The target was proteasome assembly chaperone 3 from Heteroscleromorpha, possibly a single domain of it: MAVSCSAVKSKQGKIEIEGRKLDVVCSLFSDRVFLFISELQKMGTLLDVRQETMPATSAHVFSVSTLLGLDTPEVHVFGRAIAGHLLLPPGHDLTLALGLKKPSPHILPHLLPLLEDYKLWESPSLPTPSADSHMTGNTGL

The starting design was a 67-residue minibinder: SKEEVKEALRELLRVLEEEGEEKAKEFAKEVAKESDSSDIAVLMNYFGIAGVDKENEELIREYLKNN

Modelled complex:
């Protein structure tokens, strides 16, 4: 068997937002994150969210494409918001499956914090303390 | 590639029709695990989780017609 592109880590569970129960699955691959969020166990929309650097400005932006299902501005908002919040690993894109009856952006402030429990990659480390000479009593043995 | 994705989806549909929904779901999980393409792997991971019911089958068929 040759080298394969299998998930490194995976986690699944349920969350609840405004009385709606959602199934969540996150799978980390070597070059992308797969995230599934669905309340109906139906195919809604499957998105490819790519993090790109704009050549003219060197700014980082997200490019969102609909791979399967209904393409609406609202699902693109979800794609950008989720990718931006979770801080994808370097060189990773996001494949996002949204099975929501009505993907209204108003639920994002409630959804994004709950998705942190499904983040399977390292976030940036702790910031460097500004008072380094003051911390002599708490060595990390 | 796009053609490799389409071929993987055609094979998924063939397994569904010949062996049923449970076998198609298992096939998707195996393809996701062993594929050299992350595009195929994440797509098959989706079907390995969601399964291939009639609505998902119809979406796959529509994708294949339009692409």
């Amino acid at each position: 068997m040759a080298v394969s592109c299998s998930a490194v880590k995976s986690k699944q569970g349920k969350i609840e937002i405004e009385g709606r129960k959602l199934d969540v699955v996150c799978s980390l691959f070597s070059d992308r994150v797969f995230l599934f969020i669905s309340e109906l166990q139906k195919m809604g929309t499957l998105l490819d969210v790519r993090q790109e650097t704009m050549p003219a400005t060197s700014a980082h932006v997200f490019s969102v494409s609909t791979l399967l299902g209904l393409d609406t501005p609202e699902v693109h908002v979800f794609g950008r918001a989720i990718a931006g919040h979770l801080l994808l690993p370097p060189g990773h894109d996001l494949t996002l499956a949204l099975g929501l009856k009505k993907p209204s952006p108003h639920i994002l402030p409630h959804l994004l914090p709950l998705l942190e429990d499904y983040k399977l990659w390292e976030s940036p480390s702790l910031p460097t303390p500004s008072a380094d000479s003051h911390m002599t009593g708490n060595t990390g043995l | 590639s796009k053609e490799e994705v389409k071929e993987a989806l055609r094979e998924l549909l063939r397994v569904l029709e010949e062996e049923g929904e449970e076998k198609a779901k298992e096939f998707a999980k195996e393809v996701a695990k062993e594929s050299d393409s992350s595009d195929i792997a994440v797509l098959m991971n989706y079907f390995g989780i969601a399964g291939v019911d009639k609505e998902n089958e119809e979406l796959i068929r529509e994708y294949l017609k339009n692409n």

The site lay mostly on the target's β-strands, where V25, F34, F36, L46 and L68 formed a hydrophobic surface beside the polar S27, R32 and T95. Target loops added F29, D31, K42 and M43. The binder met this surface mainly with helices 3 and 4. All structures and binding changes described here were computed, and none was measured in the laboratory. Each trial altered the best design so far, the incumbent, and was compared with it.

Trial 1 made K33->A in helix 2, removing a lysine that had a backbone hydrogen bond with target S4. Predicted binding was essentially unchanged, and the substitution was not kept. The alanine had no steady partner, and some binder contacts with target K42 and M43 also lapsed, suggesting that these interactions contributed little.

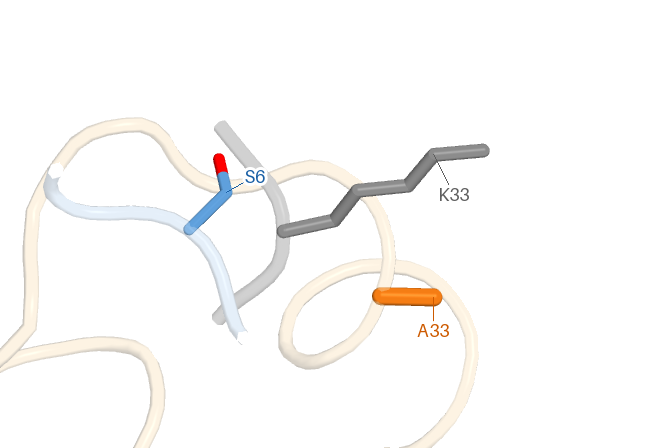
K33->A near target S6, with the old side chain gray, the new one orange and the target blue. In every panel, a dashed line is a polar contact in that particular model; a bond that most other predictions lack is treated as absent in the text.

Trial 2 combined A41->I/Y46->I in helix 3. The alanine had grazed target C5 and F29, while the tyrosine lay against target F34, F36, M43 and A97. The pair was predicted to be harmless but no help, so the incumbent stayed. Binder I41 packed against C5 and F29, and binder I46 exchanged target F36 for L46. Opposing effects could have cancelled.

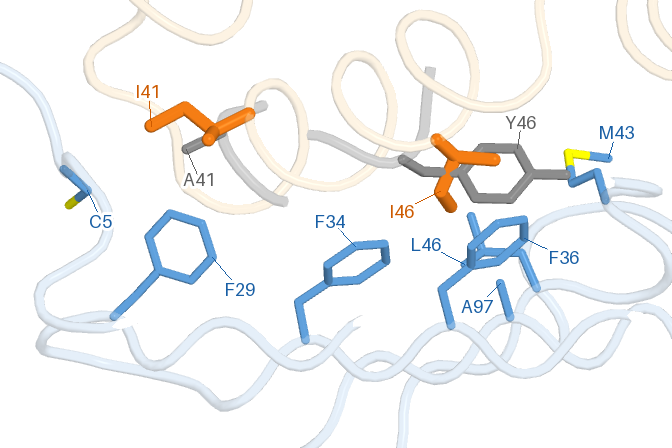
A41->I/Y46->I among target C5, F29, F34, F36, M43, L46 and A97.

Trial 3 introduced K33->R/L43->M, replacing the lysine bonded to target S4 and a helix 3 leucine resting on target L46. The result was a better predicted binder and became the incumbent. Binder R33 had no lasting contact, and the new methionine only brushed target L46 and L68, but binder Y46 shifted from target M43 toward those same residues. Repacking may explain the gain, although neither substitution could be credited alone.

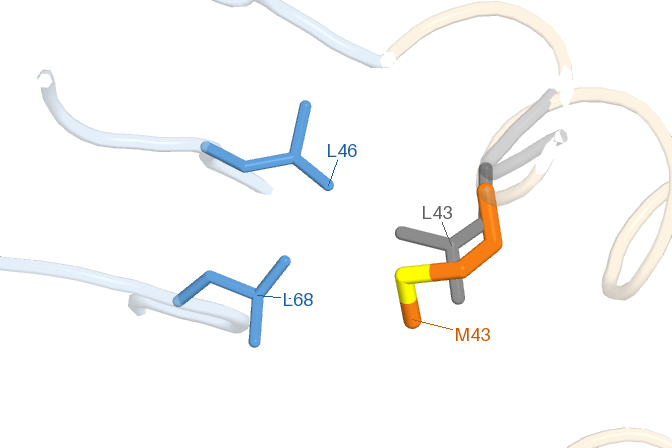
L43->M beside target L46 and L68.

In trial 4, V42->L enlarged a helix 3 valine seated among target F29, R32, F34 and T95. Predicted binding was much weaker, and valine stayed. The binder could no longer be placed reliably on the target, perhaps because leucine was too long for this recess.

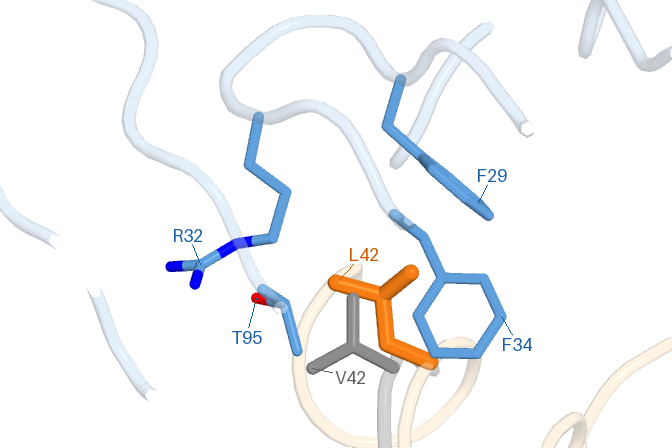
V42->L among target F29, R32, F34 and T95.

Trial 5 tested F47->H, at a helix 3 ring that leaned on target L68. The calculation showed no clear preference, and phenylalanine was retained. Histidine scarcely reached L68, while binder Y46 gained contact with target M43 and a hydrogen bond to the backbone of target G44, possibly offsetting the losses.

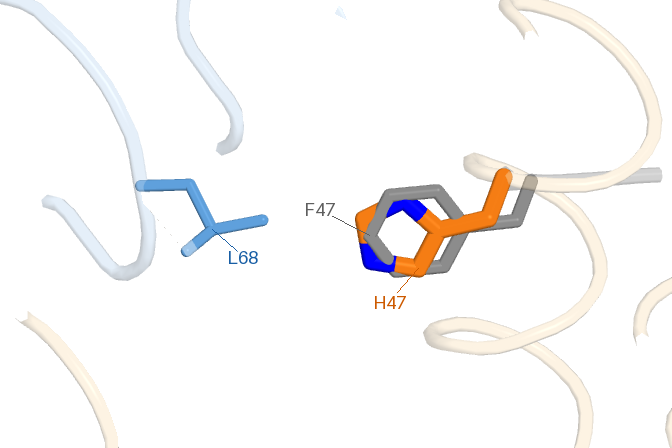
F47->H next to target L68.

Trial 6 placed V42->N in the recess lined by target F29, R32, F34 and T95. It was strongly disfavored by the calculation and discarded. No trustworthy bound arrangement emerged. Burying an amide between aromatic rings would probably cost hydrogen bonds to water without replacing them.

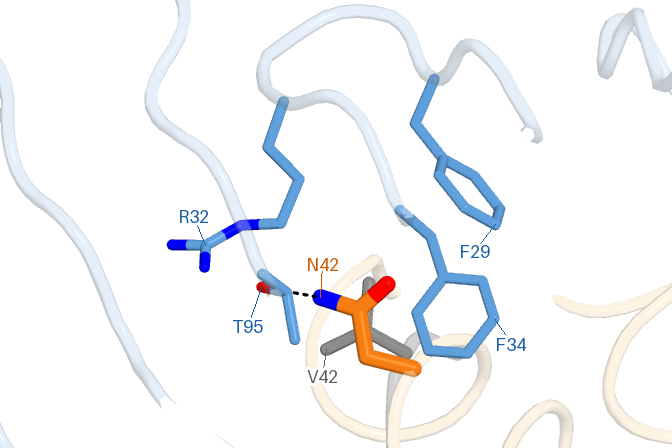
V42->N among target F29, R32, F34 and T95.

Trial 7 made Y63->Q in helix 4, where tyrosine covered target L68. The substitution was predicted to diminish binding and was dropped. The binder's placement became uncertain, plausibly because a flexible polar chain covers leucine less well than a ring does.

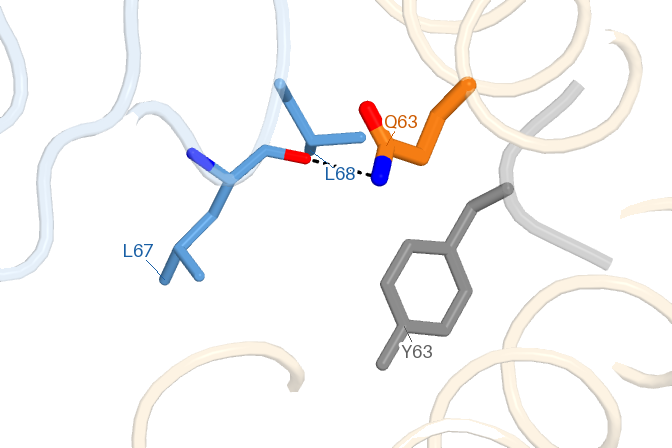
Y63->Q near target L67 and L68.

In trial 8, Y46->F removed the hydroxyl from a ring touching target F34, F36, L46, L68 and A97. Predicted binding held level, leaving the incumbent in place. Phenylalanine kept the contacts with target L46, L68 and A97 only, so neither the hydroxyl nor this residue's contact with the target's rings seemed essential.

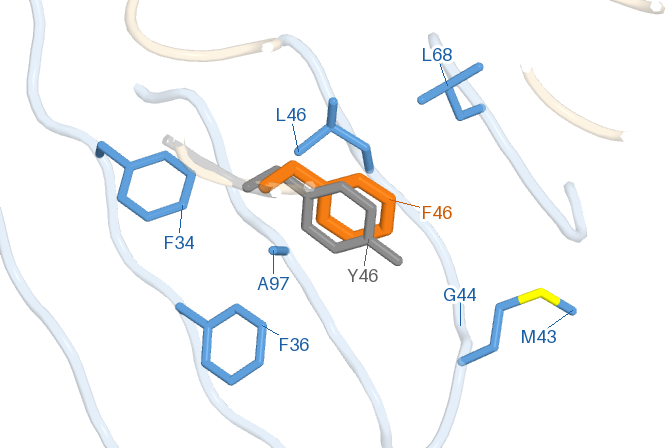
Y46->F with target F34, F36, M43, G44, L46, L68 and A97.

Trial 9 paired I49->T/L59->G. The helix 3 isoleucine had touched target V25, F34 and F36, and the helix 4 leucine target M43, L68 and G69. This variant was a poorer predicted binder and was set aside. Threonine retained only F36, and glycine merely skimmed target L67 and L68. Both removed hydrophobic surface, and glycine can also destabilize a helix, so either could have been responsible.

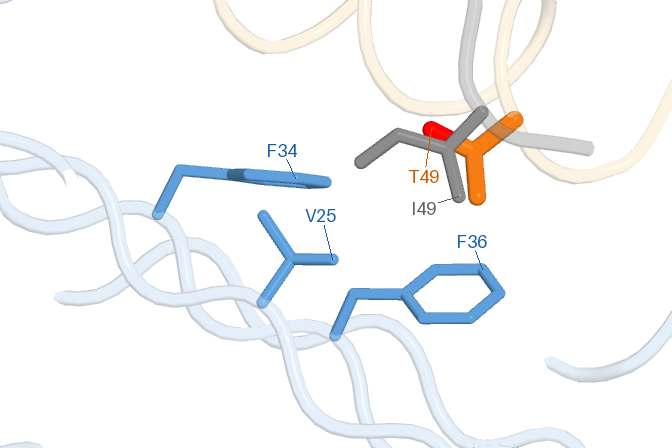
I49->T against target V25, F34 and F36.

Trial 10 made I49->L, changing the shape of the side chain on target V25, F34 and F36. The calculation favored it, and it was carried forward. Leucine kept the same partners, so the contacts did not explain the gain. Its different branching or greater helix propensity may have helped.

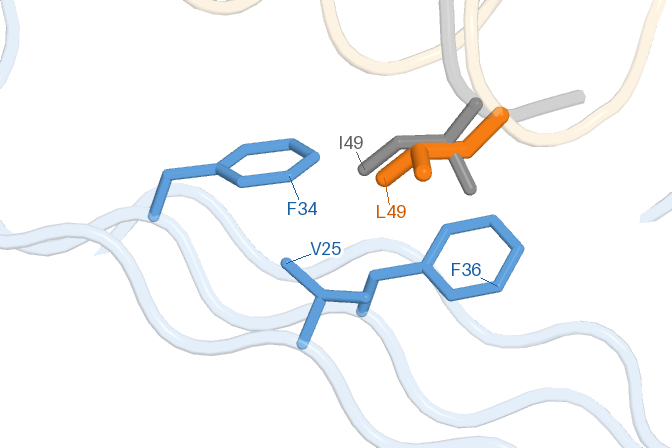
I49->L against target V25, F34 and F36.

Trial 11 introduced S37->Q/S38->Q. Binder S37, in a loop, had no steady partner, whereas S38 in helix 3 touched target F29 and R32 and hydrogen-bonded to D31 and R32. The pair was predicted to be very harmful and was rejected. Binder Q37 remained free, and Q38 kept the hydrogen bonds but packed against D31 instead. Binder V42 also lost target F34, suggesting that added bulk displaced the helix, though the two effects were not separated.

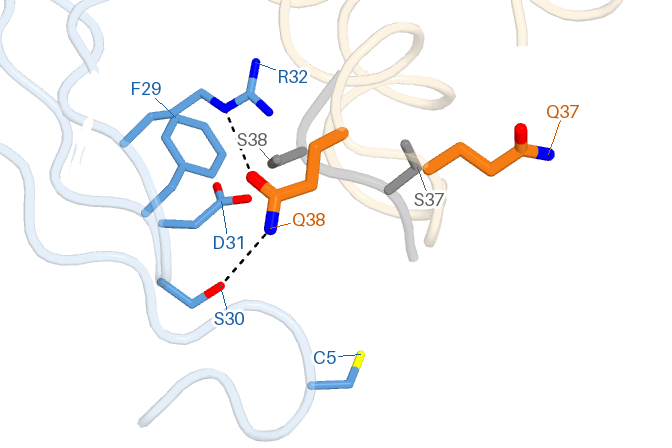
S37->Q/S38->Q near target C5, F29, S30, D31 and R32.

In trial 12, V42->I added one carbon to the valine enclosed by target F29, R32, F34 and T95. Predicted binding fell sharply, and the incumbent stood. Isoleucine reached the same residues, but binder S38 lost its hydrogen bond and packing with target R32. Together with the leucine and asparagine results, this implied a recess closely matched to valine.

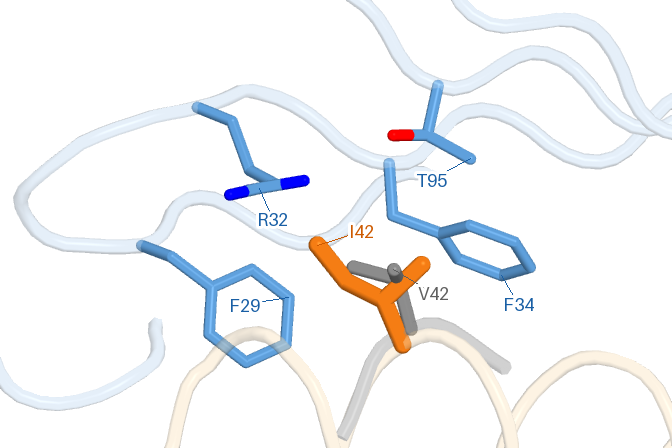
V42->I among target F29, R32, F34 and T95.

Trial 13 made Y46->A, deleting a ring that by then lay on target F36, L46, L68 and A97. The substitution was predicted to boost binding and joined the incumbent. Alanine contacted target F34 and M43, and binder A50, one turn along, now reached target F36 and M43. The small side chain probably let the helix settle closer, as the bulkier phenylalanine and isoleucine may not have done.

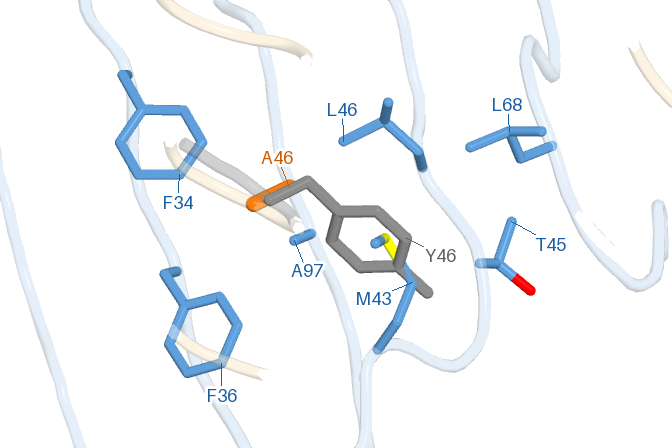
Y46->A with target F34, F36, M43, T45, L46, L68 and A97.

Trial 14 tested L49->P, at the leucine lying on target V25, F34 and F36. The variant was a far poorer predicted binder and was not kept. Proline lost F34, and binder M43 and F47 both came away from target L68. Lacking a backbone amide hydrogen, proline likely distorted helix 3.

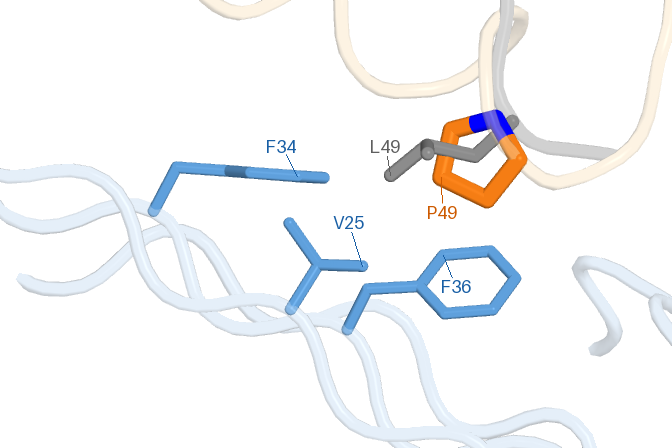
L49->P against target V25, F34 and F36.

In trial 15, Y63->F took the hydroxyl off the ring covering target L68. The change was predicted to be neutral, and tyrosine remained. Phenylalanine made the same contact, suggesting that the hydroxyl was dispensable.

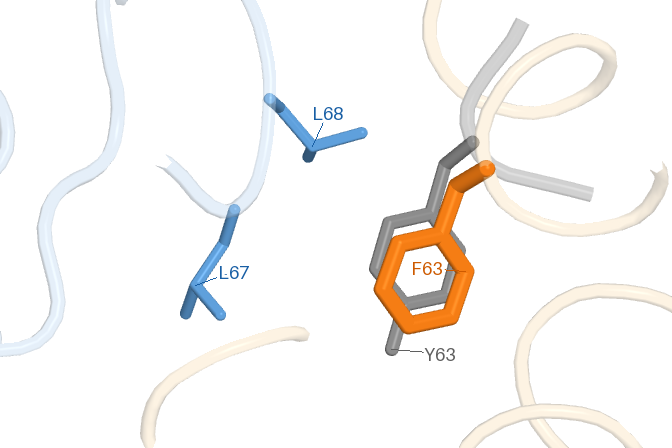
Y63->F near target L67 and L68.

Trial 16 replaced that same partner of target L68 through Y63->V. Predicted binding was weaker, so the incumbent was unchanged. Valine still touched L68, but presumably covered less of it. Since phenylalanine was tolerated and glutamine was not, a broad aromatic face appeared to matter.

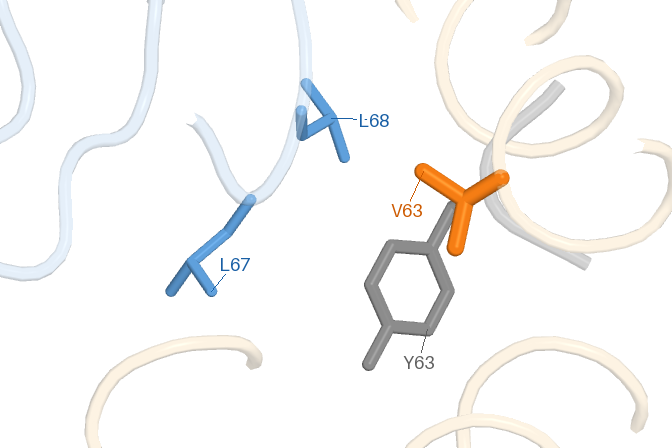
Y63->V near target L67 and L68.

Trial 17 combined D36->L/A50->Q. The loop aspartate had lightly touched target V3, S4 and C5, and the helix 3 alanine sat on target F36 and M43. The calculation disfavored the pair, which was dropped. Leucine packed against V3, while glutamine kept alanine's partners and added hydrogen bonds to target S38 and the backbone of target K42. These extra contacts did not account for the loss. Glutamine may have crowded the interface, or the loop may have preferred aspartate.

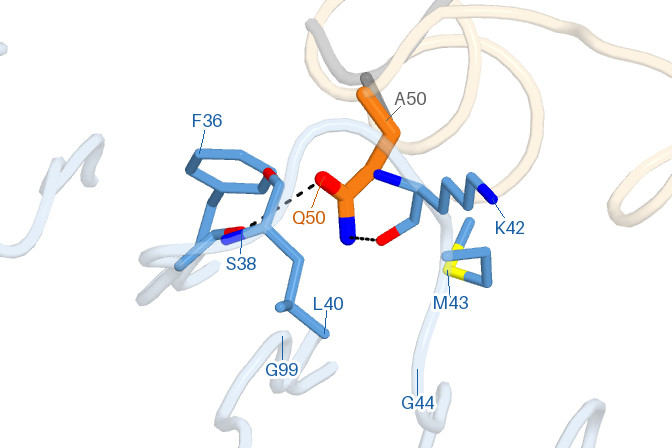
A50->Q with target F36, S38, K42, M43 and their neighbors.

Trial 18 made N45->K in helix 3. The asparagine rested on target F34, having lost its original hydrogen bond to target S27 in trial 10. Predicted binding was stronger, and lysine was adopted. It hydrogen-bonded to S27 and packed against both S27 and F34. Its longer chain probably allowed the methylene groups to lie on the ring while the amine reached the serine.

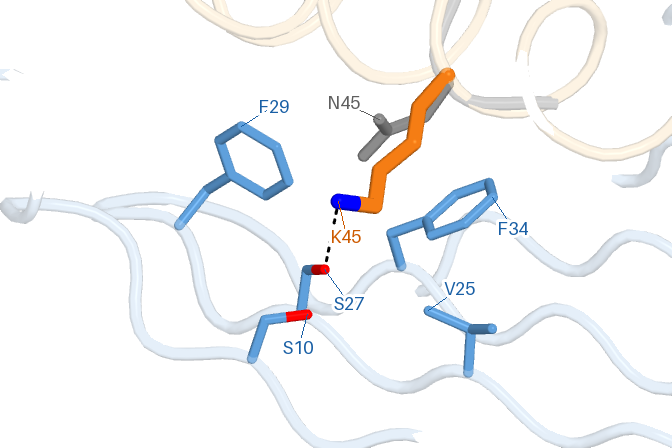
N45->K with target S10, V25, S27, F29 and F34.

The best design overall carried K33->R/L43->M/N45->K/Y46->A/I49->L and was a far better predicted binder than the start, with a confidently modelled interface: SKEEVKEALRELLRVLEEEGEEKAKEFAKEVARESDSSDIAVMMKAFGLAGVDKENEELIREYLKNN

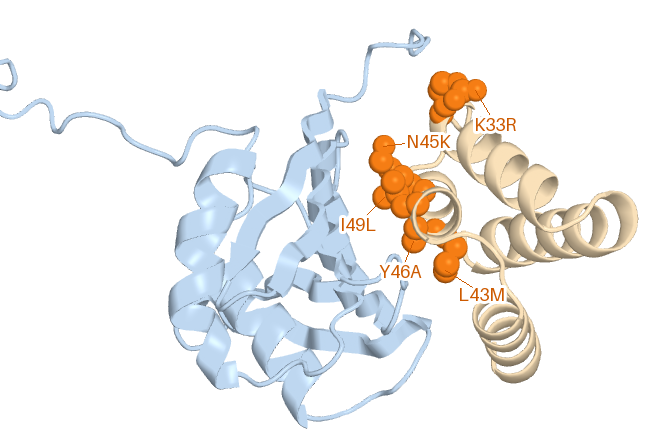
The final complex, with the target pale blue, the binder pale orange and the side chains that differ from the start as orange spheres.

For this target, the predictions favored a binder whose helix 3 lay close against the hydrophobic strands. Binder S38 hydrogen-bonded to target D31 and R32, and valine was the only residue tried that suited position 42. Lysine was preferred at 45 for its apparent reach to target S27, alanine at 46 alongside A50, and leucine at 49 over target V25, F34 and F36. Binder M43, F47 and an aromatic residue at 63 covered target L68, although position 47 tolerated histidine. Binder E55 formed a salt bridge with target K42 that seemed less important.

The predictions argued against larger or polar residues at 42, proline at 49 and loss of the ring at 63. They also disfavored three paired changes: glutamines at 37 and 38, threonine at 49 with glycine at 59, and leucine at 36 with glutamine at 50. Close fit appeared to count for more than side-chain size or added contacts.